Designing a minibinder against a Streptococcaceae DNA-binding protein

The target is a DNA-binding protein from Streptococcaceae: MEENYKDKRGISELFDVPIKTLNNDLTEMRRTEFNVYILRPSHKRVYINVEGYKAFIEYKKQLRESTI

The starting binder is: SASLLIDIIVLRALAHRFAKKRSPKAYRKIKRAGKRFRRNQEDREVVKEFVEVVLKQIEKIAKGSSDRAVRREARRLLRKARRLLRELEAQQ

This is the structural model for those sequences.
């Protein structure tokens, strides 16, 4: 259906974000319910759901607008 | 649509964060419904049920709180949830 996964380079290119920024975002995602959008078949292979990452960016934006 | 799905995923995350610090019971209910939503994102009735659980649980937290900031944030989340429900119903 929307199982659209890309590796780090693919996400970086699609969203125009540096790999360093993406690594920080992934660390944050692992600490939240967004962890489900990170697929790690092995230590060296990480795939990220495109819709999940897009939602994470939007979540952070809306969180900054929250007063609590 | 993809836009609607993203908005519901964001609602889930905001609702989790809001409920976690305020009601363990509400948090568990939202989390359980959220797992079902995640596994069945193509099933419109399951997606609708999830948004309804969020609405119900956020309303309960608001009713039980005398904190104006909590009530204000709850109203903001409720507006988002009600809009998404309307969009889901319009696509039926």

Every structure and every effect on binding described here comes from computation, not experiment.

Round 1. Does L to K at position 5, with V to Y at 10, qualify as an improvement? Binder L5 has no steady partner, while V10 touches target A55, E58 and Y59. It doesn't; predicted binding falls sharply. No reliable pose emerges, perhaps because tyrosine is too bulky for the valine's place.

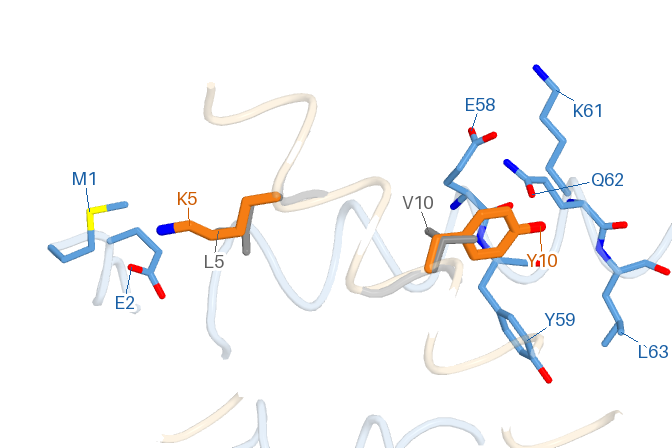
V to Y at 10 and L to K at 5, overlaid on the earlier pose near target E58, Y59 and Q62, with old side chains gray, new ones orange and target residues blue. Dashes in these pictures mark polar contacts in a single prediction; some don't hold up in repeat predictions, and the text doesn't count them.

Round 2. Is there affinity to gain from I to V at position 6 and E to S at 42? Binder I6 touches target A55, and E42, in a loop, touches target M1. Yes, predicted affinity improves, making this the incumbent. V6 meets target E51, K54 and A55, binder L5 and I9 also reach E51, and S42 has no steady partner. The smaller valine may let the first helix settle closer, though either change could be responsible.

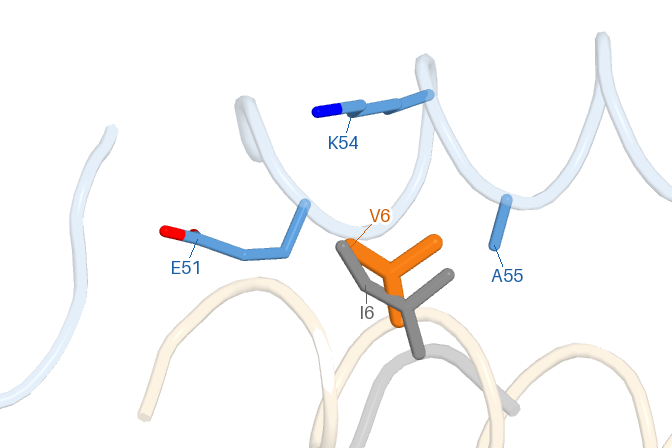
I to V at 6, beside target E51, K54 and A55.

Round 3. Are I to F at position 9 and V to Y at 10 together enhancing, reducing or neutral? Binder I9 touches target Y37, E51 and A55; V10 touches A55, E58 and Y59. They are predicted to be strongly affinity-reducing. Again no dependable pose forms, casting suspicion on the shared tyrosine, though it is never tested alone.

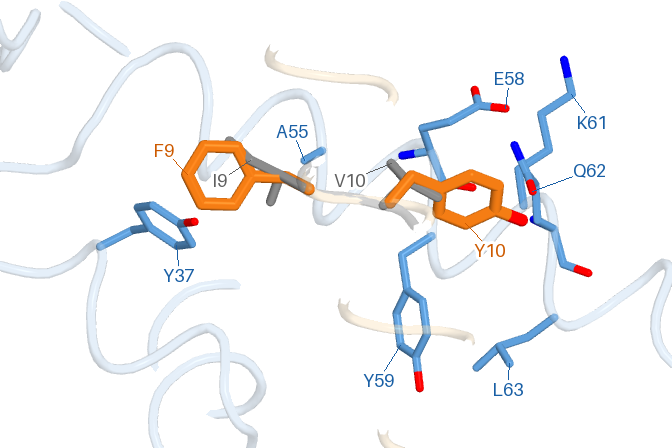
I to F at 9 and V to Y at 10, overlaid on the earlier pose near target Y37, A55 and Y59.

Round 4. Would V to I at position 6 and H to I at 16 bind better or worse than the incumbent? Binder V6 contacts target E51, K54 and A55, and H16 contacts target E33. Neither; modelled binding is about the same, and the incumbent stays. Both isoleucines keep those partners, which may explain the tie, although binder L5 and I9 lose target E51.

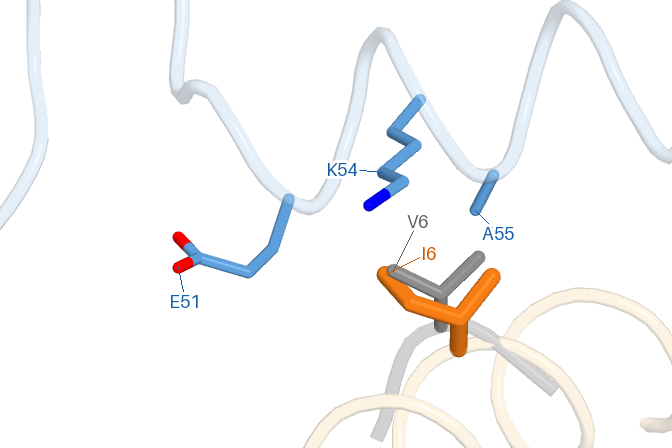
V to I at 6, beside target E51, K54 and A55.

Round 5. Do L to D at position 14 and E to V at 73 compromise binding? Binder L14 rests against target Y59, and E73 against target I68. Yes, severely, in the prediction. The binder finds no convincing placement, plausibly because aspartate puts a charge where leucine covered an aromatic ring.

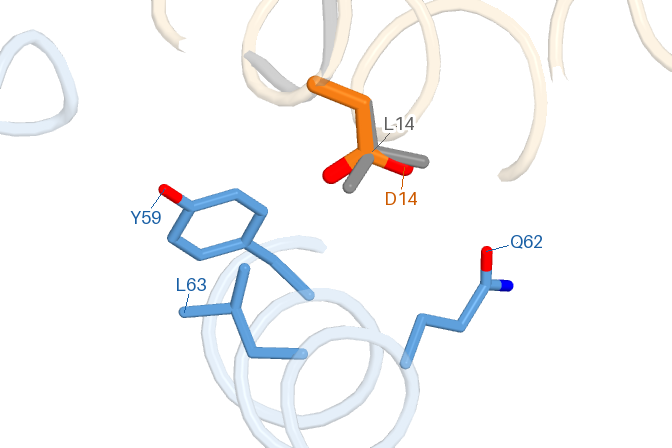
L to D at 14, overlaid on the earlier pose near target Y59, Q62 and L63.

Round 6. Do R to H at position 17 and R to Q at 38 earn a place? Binder R17 touches target L63 and hydrogen-bonds to the I68 backbone; R38 touches target V36. They do; predicted binding rises, and both carry forward. H17 keeps L63, Q38 keeps V36, and binder L14 reaches target Q62. Binder Q38 and Q41 both hydrogen-bond to target Y37, possibly anchoring the second helix and its adjoining loop.

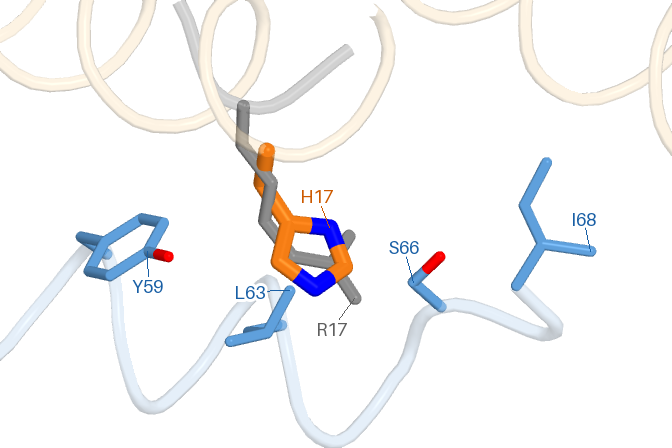
R to H at 17, beside target Y59, L63 and I68.

Round 7. Is I to M at position 9, with K to R at 80, a gain in affinity? Binder I9 lies against target F34, Y37 and A55, and K80 hydrogen-bonds to target Q62. No, computed affinity drops. R80 keeps that bond, but M9 trades target F34 for E51, and binder Q41 loses its bond to Y37. Flexible methionine may fit this aromatic patch less snugly.

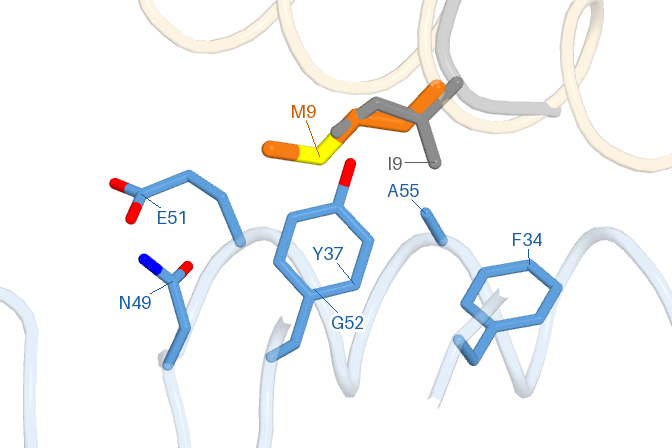
I to M at 9, beside target F34, Y37, E51 and A55.

Round 8. How should L to K at position 5 with Q to E at 38 be categorised? Binder L5 touches target E51; Q38 touches target V36 and hydrogen-bonds to Y37. The pair is predicted to be affinity-reducing. K5 only grazes E51 despite their opposite charges. E38 keeps V36, but neither it nor binder Q41 bonds to Y37, a likely cost.

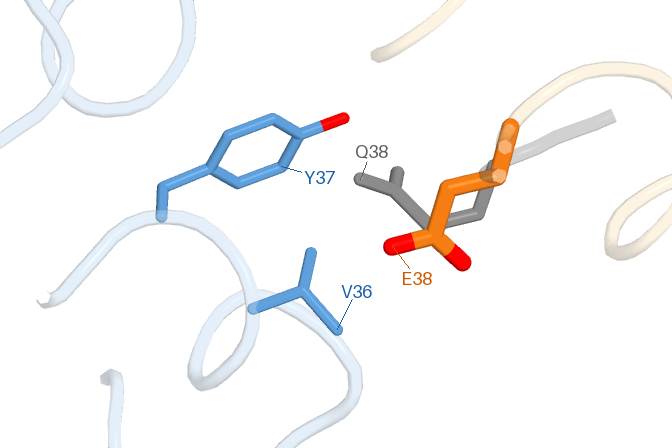
Q to E at 38, beside target V36 and Y37.

Round 9. Would binding be better or worse with L to Q at position 5, V to S at 6 and R to K at 76? Binder L5 and V6 together cover target E51, K54 and A55; R76 brushes target S66. Far worse than the incumbent, by prediction. Q5 keeps E51, K76 has no steady partner, and S6 gains a backbone hydrogen bond to E51 but loses A55. This stretch seems to need nonpolar packing.

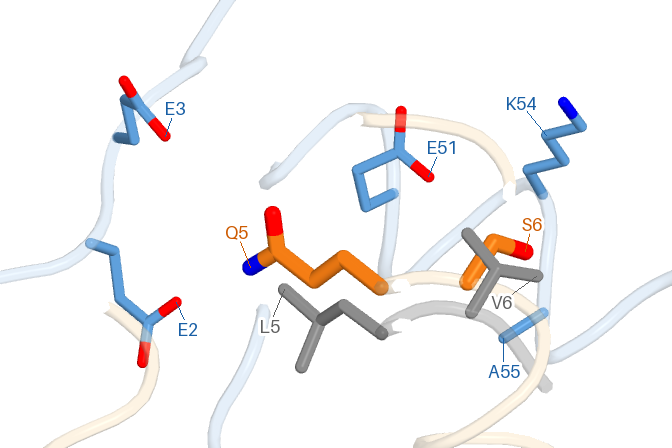
V to S at 6 and L to Q at 5, beside target E51, K54 and A55.

Round 10. Is binding compromised by A to K at position 2, R to L at 12 and K to Q at 80? Binder A2 and R12 scarcely reach target E51 and E33, respectively; K80 hydrogen-bonds to target Q62. No, predicted binding improves, giving a new incumbent. K2 forms a salt bridge with E51, L12 settles against E33, and Q80 keeps the Q62 bond. Binder Q38 also bonds to the E33 backbone. Charge pairing and added packing may both contribute.

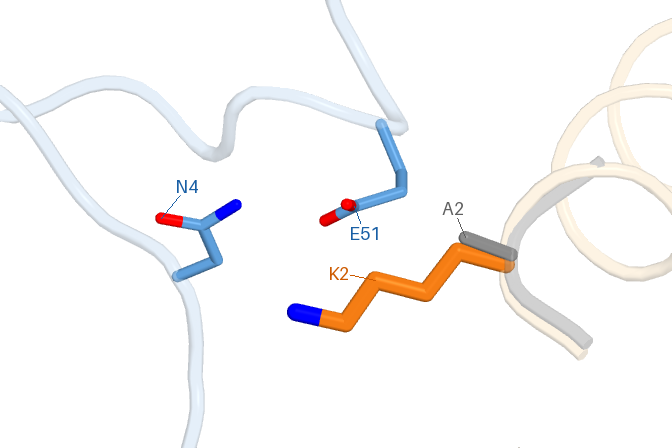
A to K at 2, beside target N4 and E51.

Round 11. Are A to I at position 13 and R to L at 76 worth keeping? Binder A13 sits against target F34 and Y59, and R76 now hydrogen-bonds to target Q62. They aren't; expected binding falls steeply. I13 adds target E33, but L76 loses Q62 and binder K2 loses its salt bridge. Extra bulk at 13 may displace the first helix.

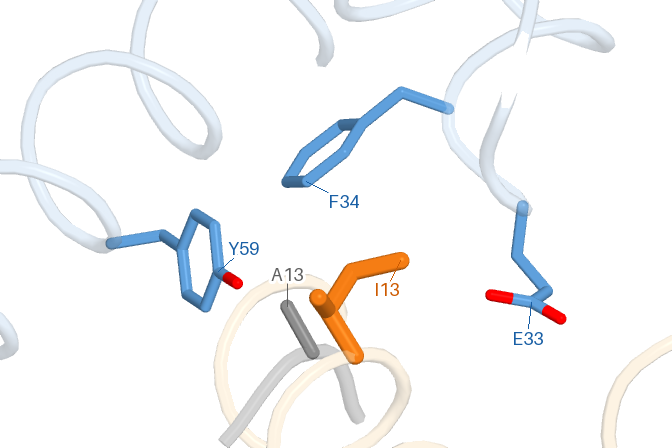
A to I at 13, beside target E33, F34 and Y59.

Round 12. Does affinity rise with V to L at position 6, R to N at 72 and E to N at 73? Binder V6 touches target E51, K54 and A55, R72 has no steady partner, and E73 touches target I68. No, predicted affinity is much lower. N73 adds a bond to the target's T67 backbone, but binder positions 2, 5 and 6 all lose E51. Leucine's shape may unseat that end of the helix.

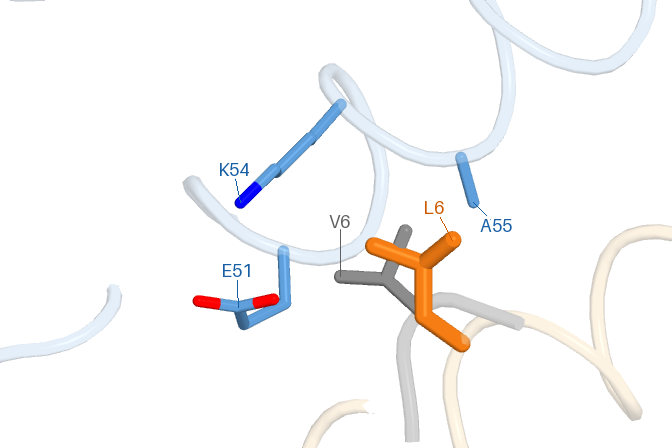
V to L at 6, beside target E51, K54 and A55.

Round 13. Which category fits I to Y at position 9, F to W at 37 and Q to K at 38? Binder I9 contacts target F34, Y37, E51 and A55, F37 skims target Y37, and Q38 meets target V36 and the E33 backbone. Strongly affinity-reducing, as modelled. Y9 touches only V36 and Y37, W37 has no steady partner, and K38 salt-bridges to E33 while binder K2 loses its bridge. Tyrosine probably overfills the isoleucine's site.

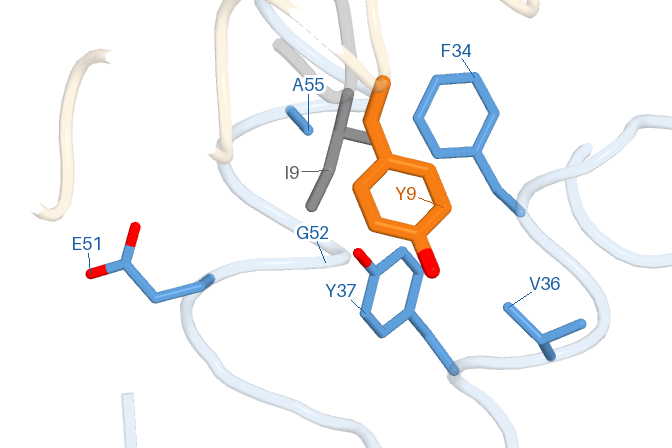
I to Y at 9, beside target F34, V36, Y37 and A55.

Round 14. Would L to I at position 12 and E to K at 73 bind better or worse? Binder L12 touches target E33, and E73 touches target I68. Much worse than the incumbent, the prediction says. K73 keeps I68 and bonds to the target's T67 backbone, but I12 loses E33. That loss or the charge reversal may matter, though the contacts don't explain so large a drop.

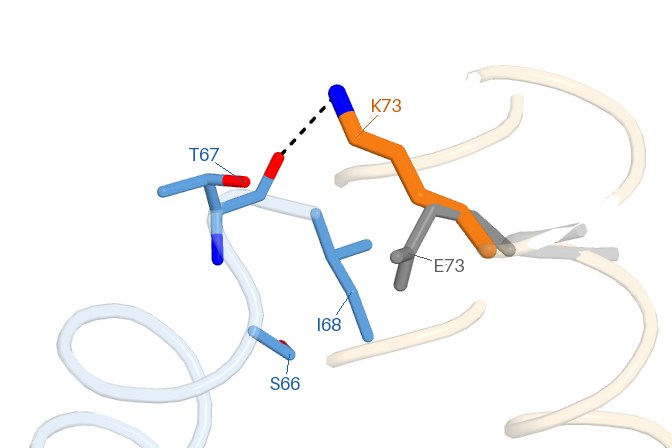
E to K at 73, beside target S66, T67 and I68.

Round 15. Do Q to P at position 41 and E to Q at 73 compromise binding? Binder Q41 hydrogen-bonds to target Y37, and E73 touches target I68. No, predicted binding roughly matches the incumbent, which stays. P41 gives up Y37, while Q73 keeps I68 and bonds to the target's T67 backbone. The effects may cancel.

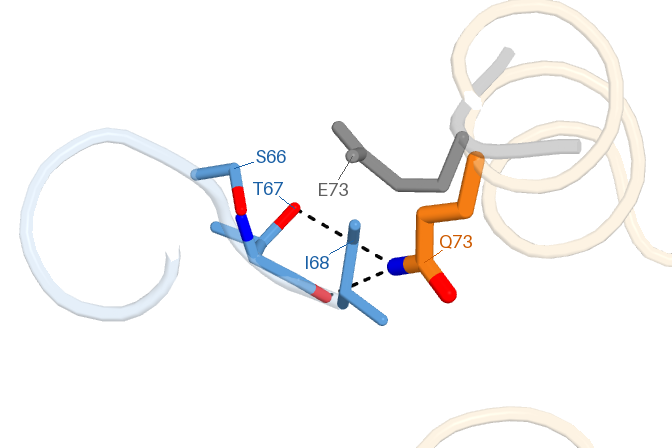
E to Q at 73, beside target S66, T67 and I68.

Round 16. Do L to D at position 14, H to N at 16 and Y to R at 27 qualify as an improvement? Binder L14 touches target Y59 and Q62, H16 hydrogen-bonds to target E33, and Y27 brushes that glutamate. They don't; computed binding plunges. No trustworthy pose results, as in round 5, again implicating aspartate at 14 without isolating it.

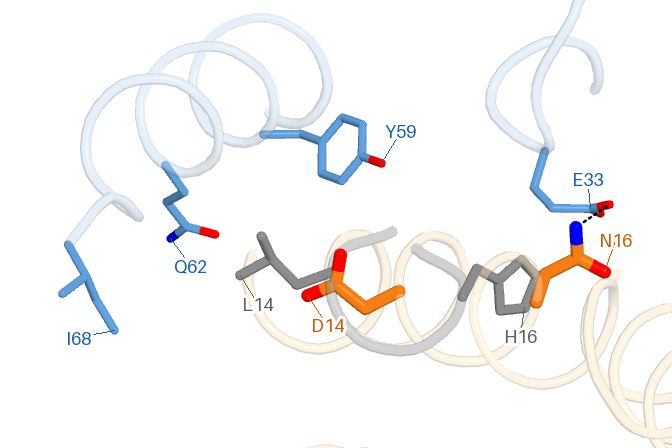
L to D at 14 and H to N at 16, near target E33, Y59 and Q62.

Round 17. Do I to L at position 9 and F to G at 18 add affinity? Binder I9 contacts target F34, Y37, E51 and A55, and F18 covers target I68. No, predicted affinity falls greatly. L9 keeps only Y37 and A55, and G18 loses I68. Thinner packing is a likely cause, and glycine may also loosen the helix.

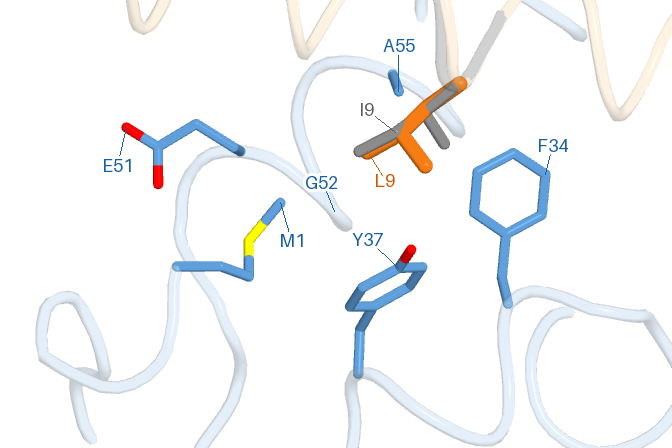
I to L at 9, beside target F34, Y37, E51 and A55.

The best design is the incumbent from round 10, predicted to bind far better than the start: SKSLLVDIIVLLALAHHFAKKRSPKAYRKIKRAGKRFQRNQSDREVVKEFVEVVLKQIEKIAKGSSDRAVRREARRLLRQARRLLRELEAQQ

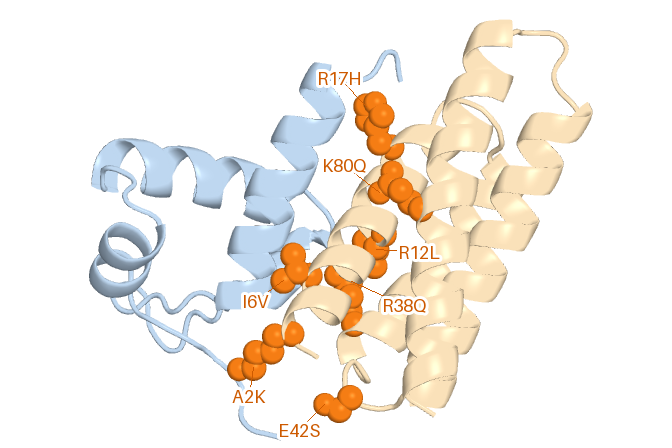
The final complex, with the target pale blue, the binder pale orange and side chains that differ from the start as orange spheres.

What does this target want from a binder? The predictions favor a closely fitted, largely nonpolar first helix: valine or isoleucine at 6 against target A55, isoleucine at 9 against target F34 and Y37, compact valine and alanine at 10 and 13, leucine at 14 on target Y59, and phenylalanine at 18 on target I68.

Around that core, they favor binder K2 and L5 at target E51, binder L12 and H16 at target E33, and binder H17 at target L63. Hydrogen bonds complete the rim, from binder Q38 and Q41 to target E33 and Y37, and from binder R76 and Q80 to target Q62.

Because changes always come in groups, each preference is an inference. The predictions argue against added bulk at 9, 10 or 13, aspartate at 14, serine at 6, a charge at 38 and glycine at 18. Even leucine at 6 or 9 appears only in designs modelled to bind much worse, suggesting that side-chain shape matters here as well as hydrophobicity.